# A minibinder against a Vibrio porin family protein

The binder covers a stretch of β-sheet on a porin family protein from Vibrio. Aliphatic and aromatic side chains fill much of this surface, while polar and charged ones lie on the strands and in adjoining loops. The 67-residue minibinder lays two helices against it.

Target sequence: MEAPSPIDAAYKSVALWVGSGTTNQDWLEGSNASFFEVEGLHRYSSNVLVSINYSAQFFHPESYTIRLDRALISAGYRYALHEQLDIYAFYGLGGFREEERQNKTDTKLNSEKGMLTGGKVGFYYFATDKLSVQVEGEFTRTDWVDEDNAKLSVAYQWGKRFGSSAFYKYRDAGKNYINEAGISLKWVY

Starting binder sequence: QNKKEELKALLFFLSLLLIFMKPSLIYMGKEIKKNGSDEEDKKEYKIMVKIYKKFKKFLKKYKKKLQ

The two are predicted to dock like this:
């Protein structure tokens, strides 16, 4: 089997991201958060990128649960600053849905949905053929809540097709801050 | 807390991952048989098939519990 390039491992893949963390909210005590995401990445040419992202975020205040779904389709571009260093950017469109449910009764308390726009700017440092470091900023905009976040991840390509990463993400949604950490599993195609 | 919704979300995201993995694993298996491979390729294939099967069993088990 032919081994993928480090660039293919970064930009031609499907990944599952799973994370957890805590929130800081003005009106509520901090609560636990959970995060799941499937990310499809494709490199159309040397530098042109496309992504599809779908995520679910859960927040667990004491008496109710908040679920936020987000979907985004993006076009992007990578540029090699150095043979081991890429800068990239994405911009895309999609939608979101937010739902609040009371824990005891499992009844819907509130719901929001709408359009979502977003973008990413980031760097990949390809430390070795198998080890990479990613720093990324992401911004999303909705009629409901805007969010800016920063991610640091370290990825290791265990095989020709499979890798994993550990990540930390800080999310700023105005008065609410979320600190997340987790892992990913990646399939390079 | 309502852990049922989180489990539903995990199962959904895992099922999406498996949908993408299966064609790729079938392709890897065919390439290994057709073109030969080193021990690292065979080891990787065996591990990933095992993981795929475990995830599929997990999906079946917990879909029944949620319905």
């Amino acid at each position: 089997m032919e081994a993928p390039s480090p660039i293919d491992a970064a930009y031609k893949s499907v990944a599952l991201w799973v994370g957890s963390g805590t929130t800081n909210q003005d009106w509520l005590e901090g609560s636990n958060a959970s995060f799941f995401e499937v990310e499809g990445l494709h490199r159309y040419s040397s530098n042109v990128l496309v992504s599809i992202n779908y995520s679910a975020q859960f927040f667990h205040p004491e008496s109710y649960t908040i679920r936020l779904d987000r979907a985004l389709i993006s076009a992007g571009y990578r540029y090699a600053l150095h043979e081991q260093l890429d800068i990239y950017a994405f911009y895309g469109l999609g939608g979101f849905r937010e739902e609040e449910r009371q824990n005891k009764t499992d009844t819907k308390l509130n719901s929001e949905k709408g359009m979502l726009t977003g973008g990413k700017v980031g760097f990949y440092y390809f430390a070795t053929d198998k080890l990479s470091v990613q720093v990324e900023g992401e911004f999303t905009r909705t009629d409901w809540v805007d969010e800016d976040n920063a991610k640091l991840s370290v990825a290791y390509q265990w095989g020709k097709r499979f890798g994993s990463s550990a990540f930390y993400k800080y999310r700023d949604a105005g008065k609410n801050y979320i600190n997340e950490a987790g892992i990913s599993l990646k399939w390079v195609y | 807390q309502n852990k049922k919704e989180e489990l539903k979300a995990l199962l959904f995201f895992l099922s999406l991952l498996l949908i993408f993995m299966k064609p790729s694993l079938i392709y890897m298996g065919k390439e290994i048989k057709k073109n030969g491979s080193d021990e690292e390729d065979k080891k990787e294939y065996k591990i990933m098939v095992k993981i795929y099967k475990k995830f599929k069993k997990f999906l079946k088990k917990y879909k029944k519990k949620l319905q």

Every structure and binding outcome here comes from prediction, not measurement. Each mutant is made from, and compared with, the best design so far, called the reference.

## 1. S24D

Ser24, in the binder's first helix, rests against target Trp187 and hydrogen-bonds to it. With S24D, binding is expected to increase relative to the starting design.

Asp24 keeps both interactions. Elsewhere, binder Asn2 gains a hydrogen bond to target His60, and binder Leu17 and Met21 reach target Val14 and Trp187, respectively. A carboxylate may be the better acceptor for the indole NH. S24D is carried forward.

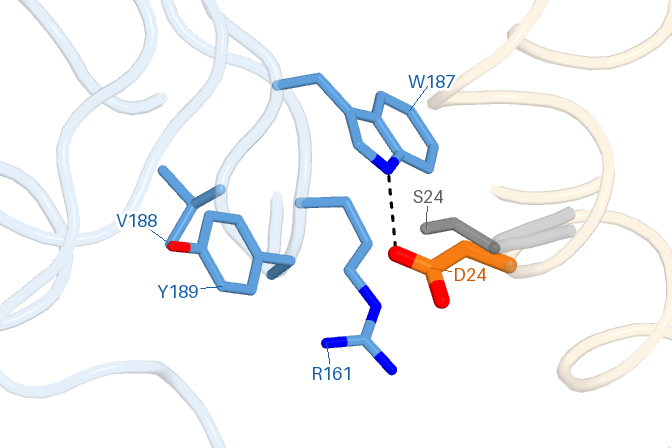
S24D near target Arg161 and Trp187, with the old side chain gray, the new one orange and target residues blue. Throughout, dashed lines are the polar contacts of just the one model drawn; the discussion ignores those that don't recur across predictions.

## 2. L16I and M48N

Binder Leu16, in the first helix, touches target Val38, while Met48, in the second, touches target Phe162 and Trp187. Together, L16I and M48N greatly boost predicted affinity.

Ile16 stays on Val38, and Asn48 keeps only Trp187. Binder Ile51 and Phe55 now meet Phe162, although binder Phe12 leaves target Tyr54 and binder Met28 leaves Trp187. A shorter residue at 48 may let the second helix settle differently, but neither substitution is tested alone. Both enter the reference.

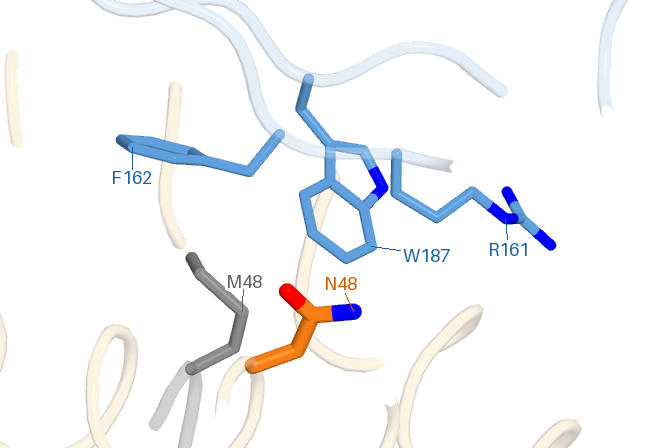
M48N beside target Arg161, Phe162 and Trp187.

## 3. E6M and L14R

In the first helix, Glu6 hydrogen-bonds to target Ser34 and His60 and lies against target Phe36 and Phe58. Binder Leu14 touches target Leu16. The change is E6M with L14R, and the predicted hold on the target is far looser.

The mutant cannot be placed reliably on the target. Plausibly, methionine forfeits the hydrogen bonds while arginine brings charge to a nonpolar contact, though their shares are unknown.

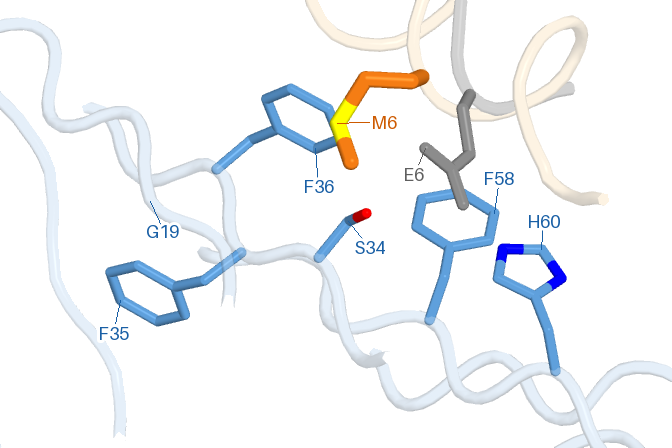
E6M, laid onto the reference pose, near target Ser34, Phe36, Phe58 and His60.

## 4. E6F and L14W

Aromatic residues replace the same binder pair: Glu6, the partner of target Ser34 and His60, and Leu14, the neighbor of target Leu16. This entry is computed to be strongly unfavorable for binding.

Again no dependable pose emerges. Since no charged residue is introduced, loss of the Glu6 hydrogen bonds is a likely common cause, but position 14 may equally lack room for large side chains.

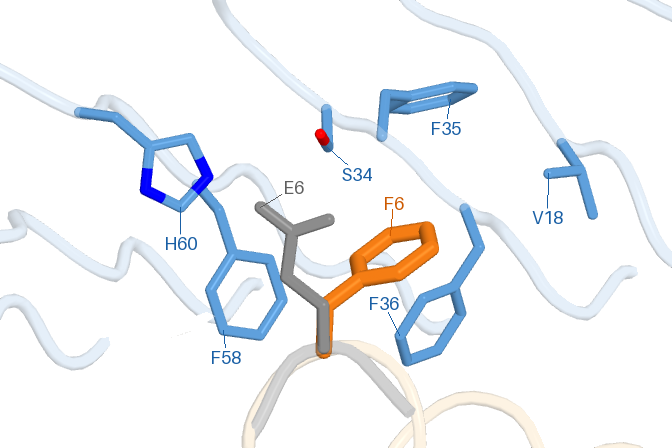
E6F near target Ser34, Phe36, Phe58 and His60.

## 5. F13P

Phe13, midway along the first helix, covers target Leu16, Phe36, Val38, Tyr54, Ser55 and Ala56. Once F13P is introduced, binding is expected to decrease relative to the reference.

Pro13 reaches only Leu16 and Val38 of that patch, and neighboring contacts shift. Proline probably leaves much of the surface uncovered and, lacking a backbone NH, may also strain the helix.

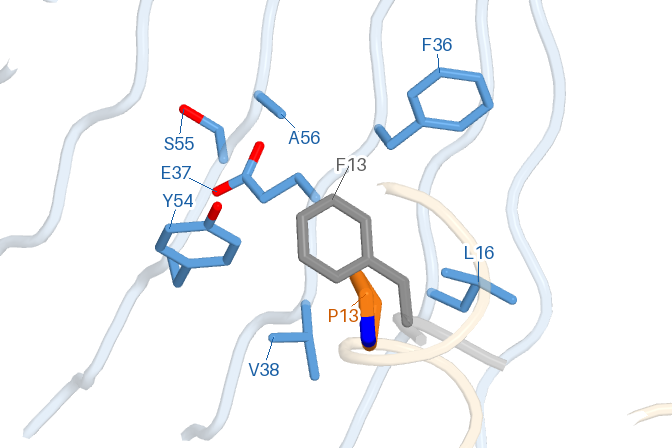
F13P over target Leu16, Phe36, Val38 and Tyr54.

## 6. N2S and F13R

Asn2, at the start of the first helix, hydrogen-bonds to target His60 and touches target Thr65. Binder Phe13 spans the patch around target Phe36 and Tyr54. The N2S and F13R substitutions raise modelled affinity.

Ser2 retains only Thr65. Arg13 covers most of the old patch and adds hydrogen bonds to the backbone of target Phe36, Tyr54 and Ser55, while binder Phe12 returns to Tyr54. Arginine's long stem may stand in for the ring while its tip anchors to backbone carbonyls, despite the like charge of target Arg67 nearby. The gain cannot be assigned to either substitution, and both are carried forward.

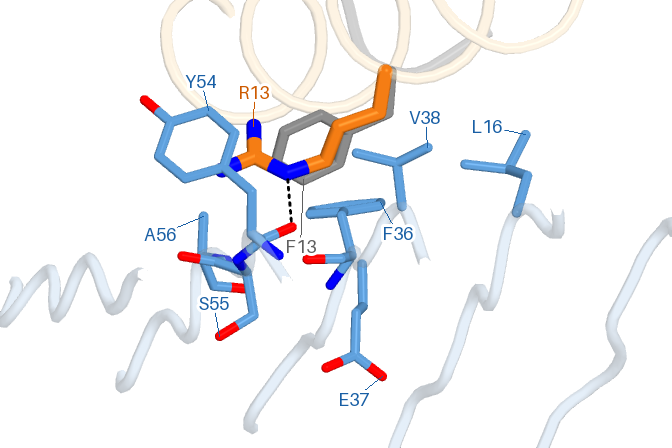
F13R over target Phe36, Val38, Tyr54 and Ser55.

## 7. L10F and D38S

Leu10, in the first helix, sits on target Leu16 and Phe36. Asp38, in the binder's connecting loop, has no lasting target contact. Changing them to phenylalanine and serine leaves the predicted hold neither tighter nor looser.

Phe10 additionally reaches target Val18, and Ser38 stays unengaged. The extra packing apparently adds little, and the reference stands.

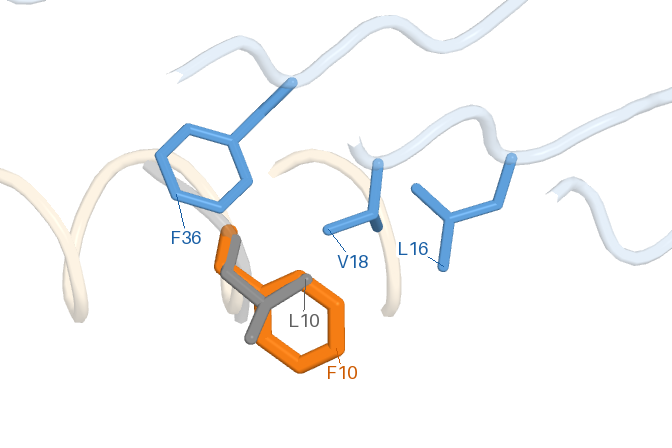
L10F beside target Leu16, Val18 and Phe36.

## 8. F20Y

Phe20, in the first helix, leans on target Val14. The computed effect of F20Y is neutral for binding.

Tyr20 makes the same contact, suggesting that the ring does the packing and the hydroxyl adds nothing useful. The substitution is not kept.

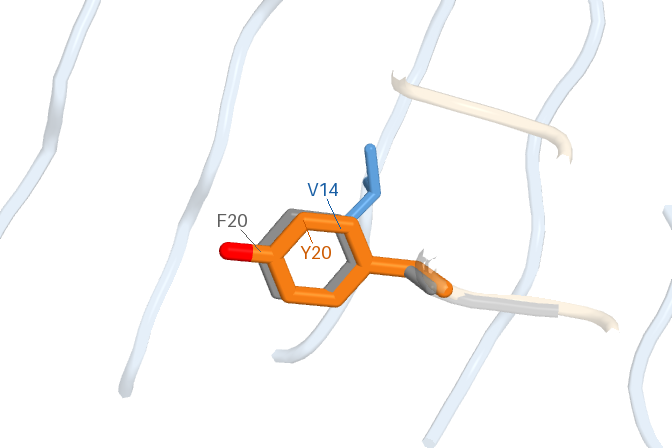
F20Y beside target Val14.

## 9. L10F

Binder Leu10, which contacts target Leu16 and Phe36, is now replaced alone. With L10F, binding is expected to stay level with the reference.

The ring again extends to target Val18, while binder Met21 and Asn48 gain contact with target Phe162 and binder Phe55 loses it. Leucine seems to supply enough nonpolar surface already, and it stays.

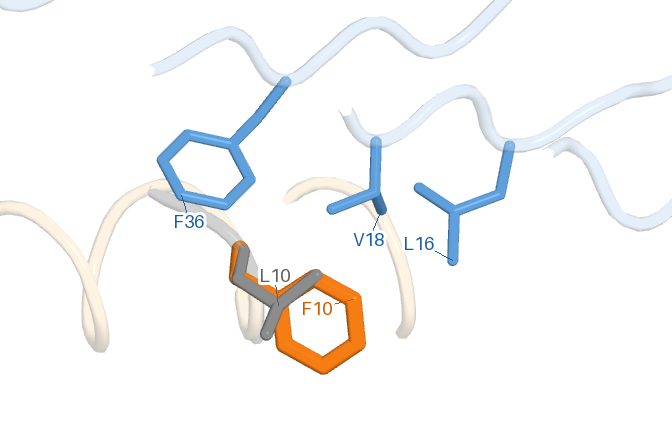
L10F with target Leu16, Val18 and Phe36.

## 10. P23I

Pro23 lies in the first helix without a consistent target partner. The P23I substitution leaves predicted affinity essentially intact.

Ile23 finds no partner either. Removing a proline might be expected to help a helix, but no binding benefit appears here, and the reference is unchanged.

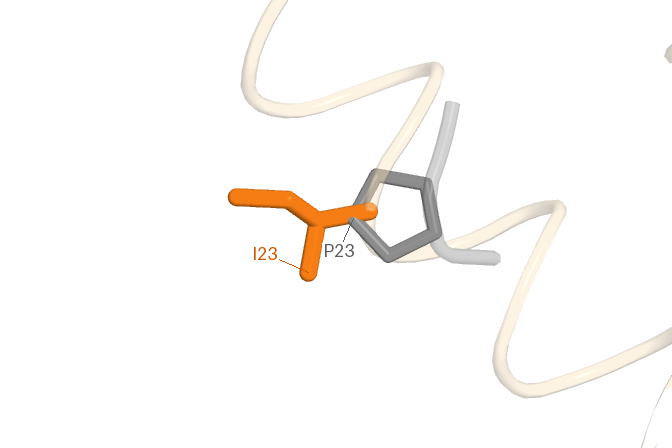
P23I, with no target residue close enough to draw.

## 11. L10F and F55L

Binder Leu10 touches target Leu16 and Phe36, and Phe55, in the second helix, touches target Phe162 and Leu185. The change is L10F with F55L, and the modelled hold is about as tight as before.

Phe10 adds target Val18, whereas Leu55 only grazes Leu185. Because L10F alone is neutral, the ring at 55 appears dispensable in this setting. Neither substitution is kept.

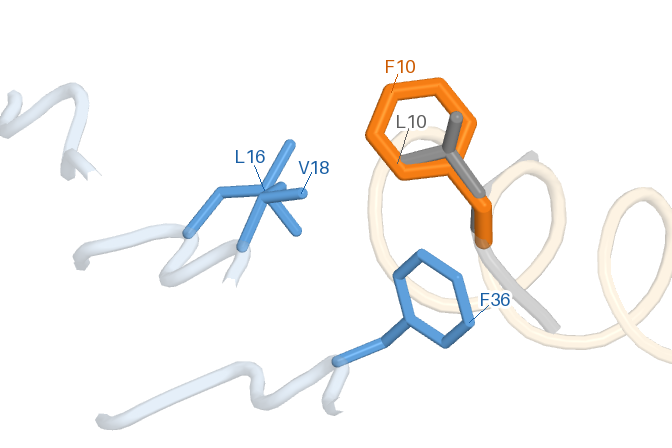
L10F near target Leu16, Val18 and Phe36.

## 12. N48E

Asn48, in the second helix, contacts target Trp187. The N48E entry is predicted to be neutral for binding.

Glu48 touches target Arg161 and Phe162 as well as Trp187, but binder Asp24 loses the salt bridge to Arg161 that it has in the current reference. The two carboxylates may compete for that arginine, cancelling any gain. Asn48 stays.

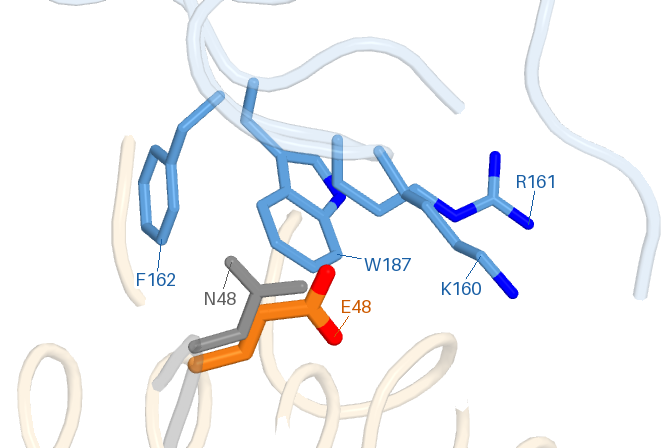
N48E among target Lys160, Arg161, Phe162 and Trp187.

## 13. M21Q

Met21, in the first helix, lies against target Trp187. With M21Q in place, binding is expected to fall far below that of the reference.

No trustworthy bound arrangement is found. Glutamine is similar in length to methionine, so the likely problem is a polar amide where the indole favors a nonpolar neighbor.

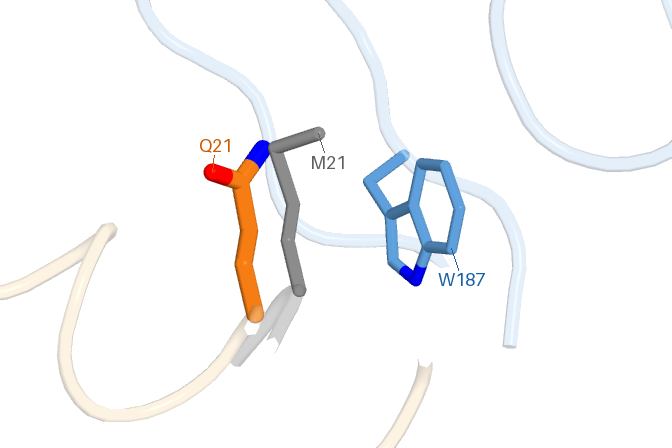
M21Q, laid onto the reference pose, beside target Trp187.

## 14. L10F and Y62N

Binder Leu10 rests on target Leu16 and Phe36, while Tyr62, late in the second helix, makes no persistent target contact. The L10F and Y62N pair spares predicted affinity without improving it.

Phe10 picks up target Val18 and Asn62 remains off the interface, which probably explains why the tyrosine is not missed. Neither is adopted.

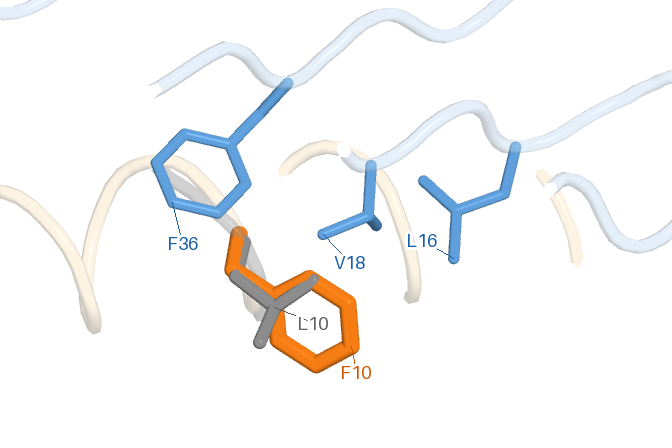
L10F against target Leu16, Val18 and Phe36.

## 15. E6R and R13Y

Binder Glu6 hydrogen-bonds to target Ser34 and His60, and binder Arg13 to the backbone of target Phe36, Tyr54 and Ser55. Changing them to arginine and tyrosine, respectively, loosens the predicted hold.

Arg6 touches Ser34 and His60 but bonds to neither. Tyr13 still covers the central patch and hydrogen-bonds to the backbone of target Ser55 and Ala56. Blaming the loss of Glu6 would fit mutants 3 and 4, although R13Y may contribute.

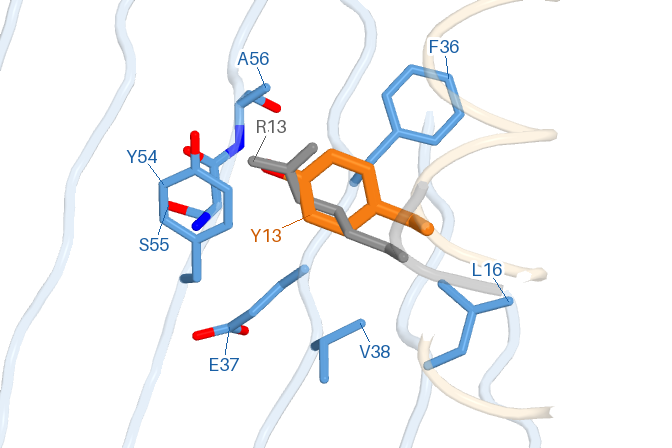
R13Y over target Phe36, Tyr54, Ser55 and Ala56.

## 16. D24S

Binder Asp24 forms a salt bridge with target Arg161 and a hydrogen bond with target Trp187. D24S restores the original serine, and its computed effect is strongly unfavorable for binding.

The mutant's placement is too uncertain to read contacts from. Serine cannot supply the charge, which may explain the loss. Since the starting design docks with Ser24, the intervening substitutions seem to have increased reliance on aspartate.

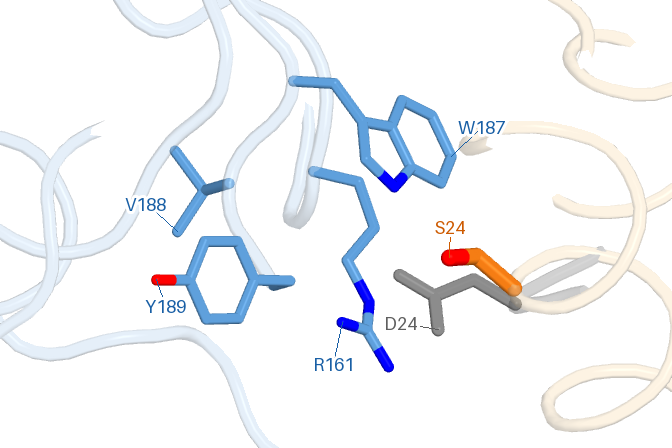
D24S, laid onto the reference pose, near target Arg161 and Trp187.

## 17. L10F and I19S

In the first helix, Leu10 meets target Leu16 and Phe36, while Ile19 has no regular target partner. With L10F and I19S, binding is expected to match the reference.

Phe10 once more reaches target Val18, and Ser19 stays clear of the target, so position 19 apparently tolerates a small polar residue. Neither substitution is kept.

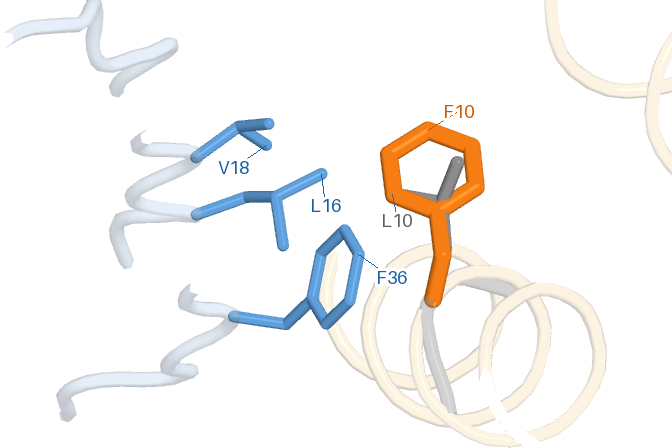
L10F next to target Leu16, Val18 and Phe36.

## The resulting design

The best design is mutant 6, which carries N2S, F13R, L16I, S24D and M48N. It is predicted to bind far better than the start, with a confidently modelled interface.

Final binder sequence: QSKKEELKALLFRLSILLIFMKPDLIYMGKEIKKNGSDEEDKKEYKINVKIYKKFKKFLKKYKKKLQ

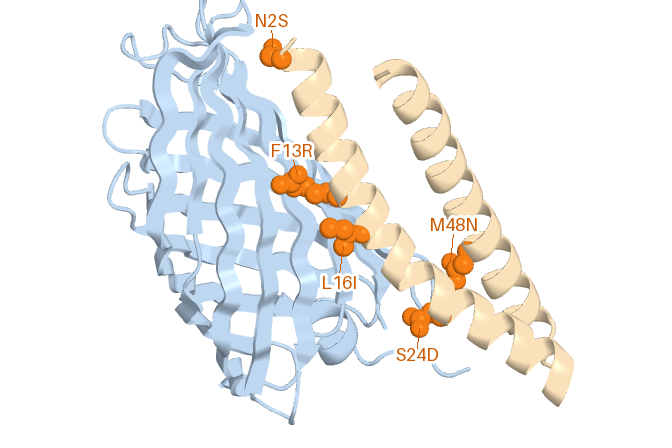
The whole final complex, with the target pale blue, the binder pale orange and side chains that differ from the start as orange spheres.

## What this target wants from a binder

The predictions favor a nonpolar helical face with well-placed polar anchors. Binder Leu10, Leu14, Ile16, Leu17 and Phe20 cover target Val14, Leu16, Phe36 and Val38. Position 13 suits a large side chain spanning the strands, and the best design uses an arginine that also bonds to the target backbone.

The clearest preferences lie around target Trp187: a nonpolar methionine at binder position 21, and an aspartate at 24 that can also pair with target Arg161. Glutamate at 6, bonding to target Ser34 and His60, also appears favored, although it is never replaced alone. In the second helix, Asp41 and Glu44 engage target Lys160, and Ile51 and Phe55 cover target Phe162, with some latitude at 48 and 55.

The predictions argue against proline at 13, a polar amide at 21, and giving up the carboxylates at 6 or 24. They show no benefit from the larger side chains tried at 10 and 20, or from the substitutions away from the interface at 19, 23, 38 and 62.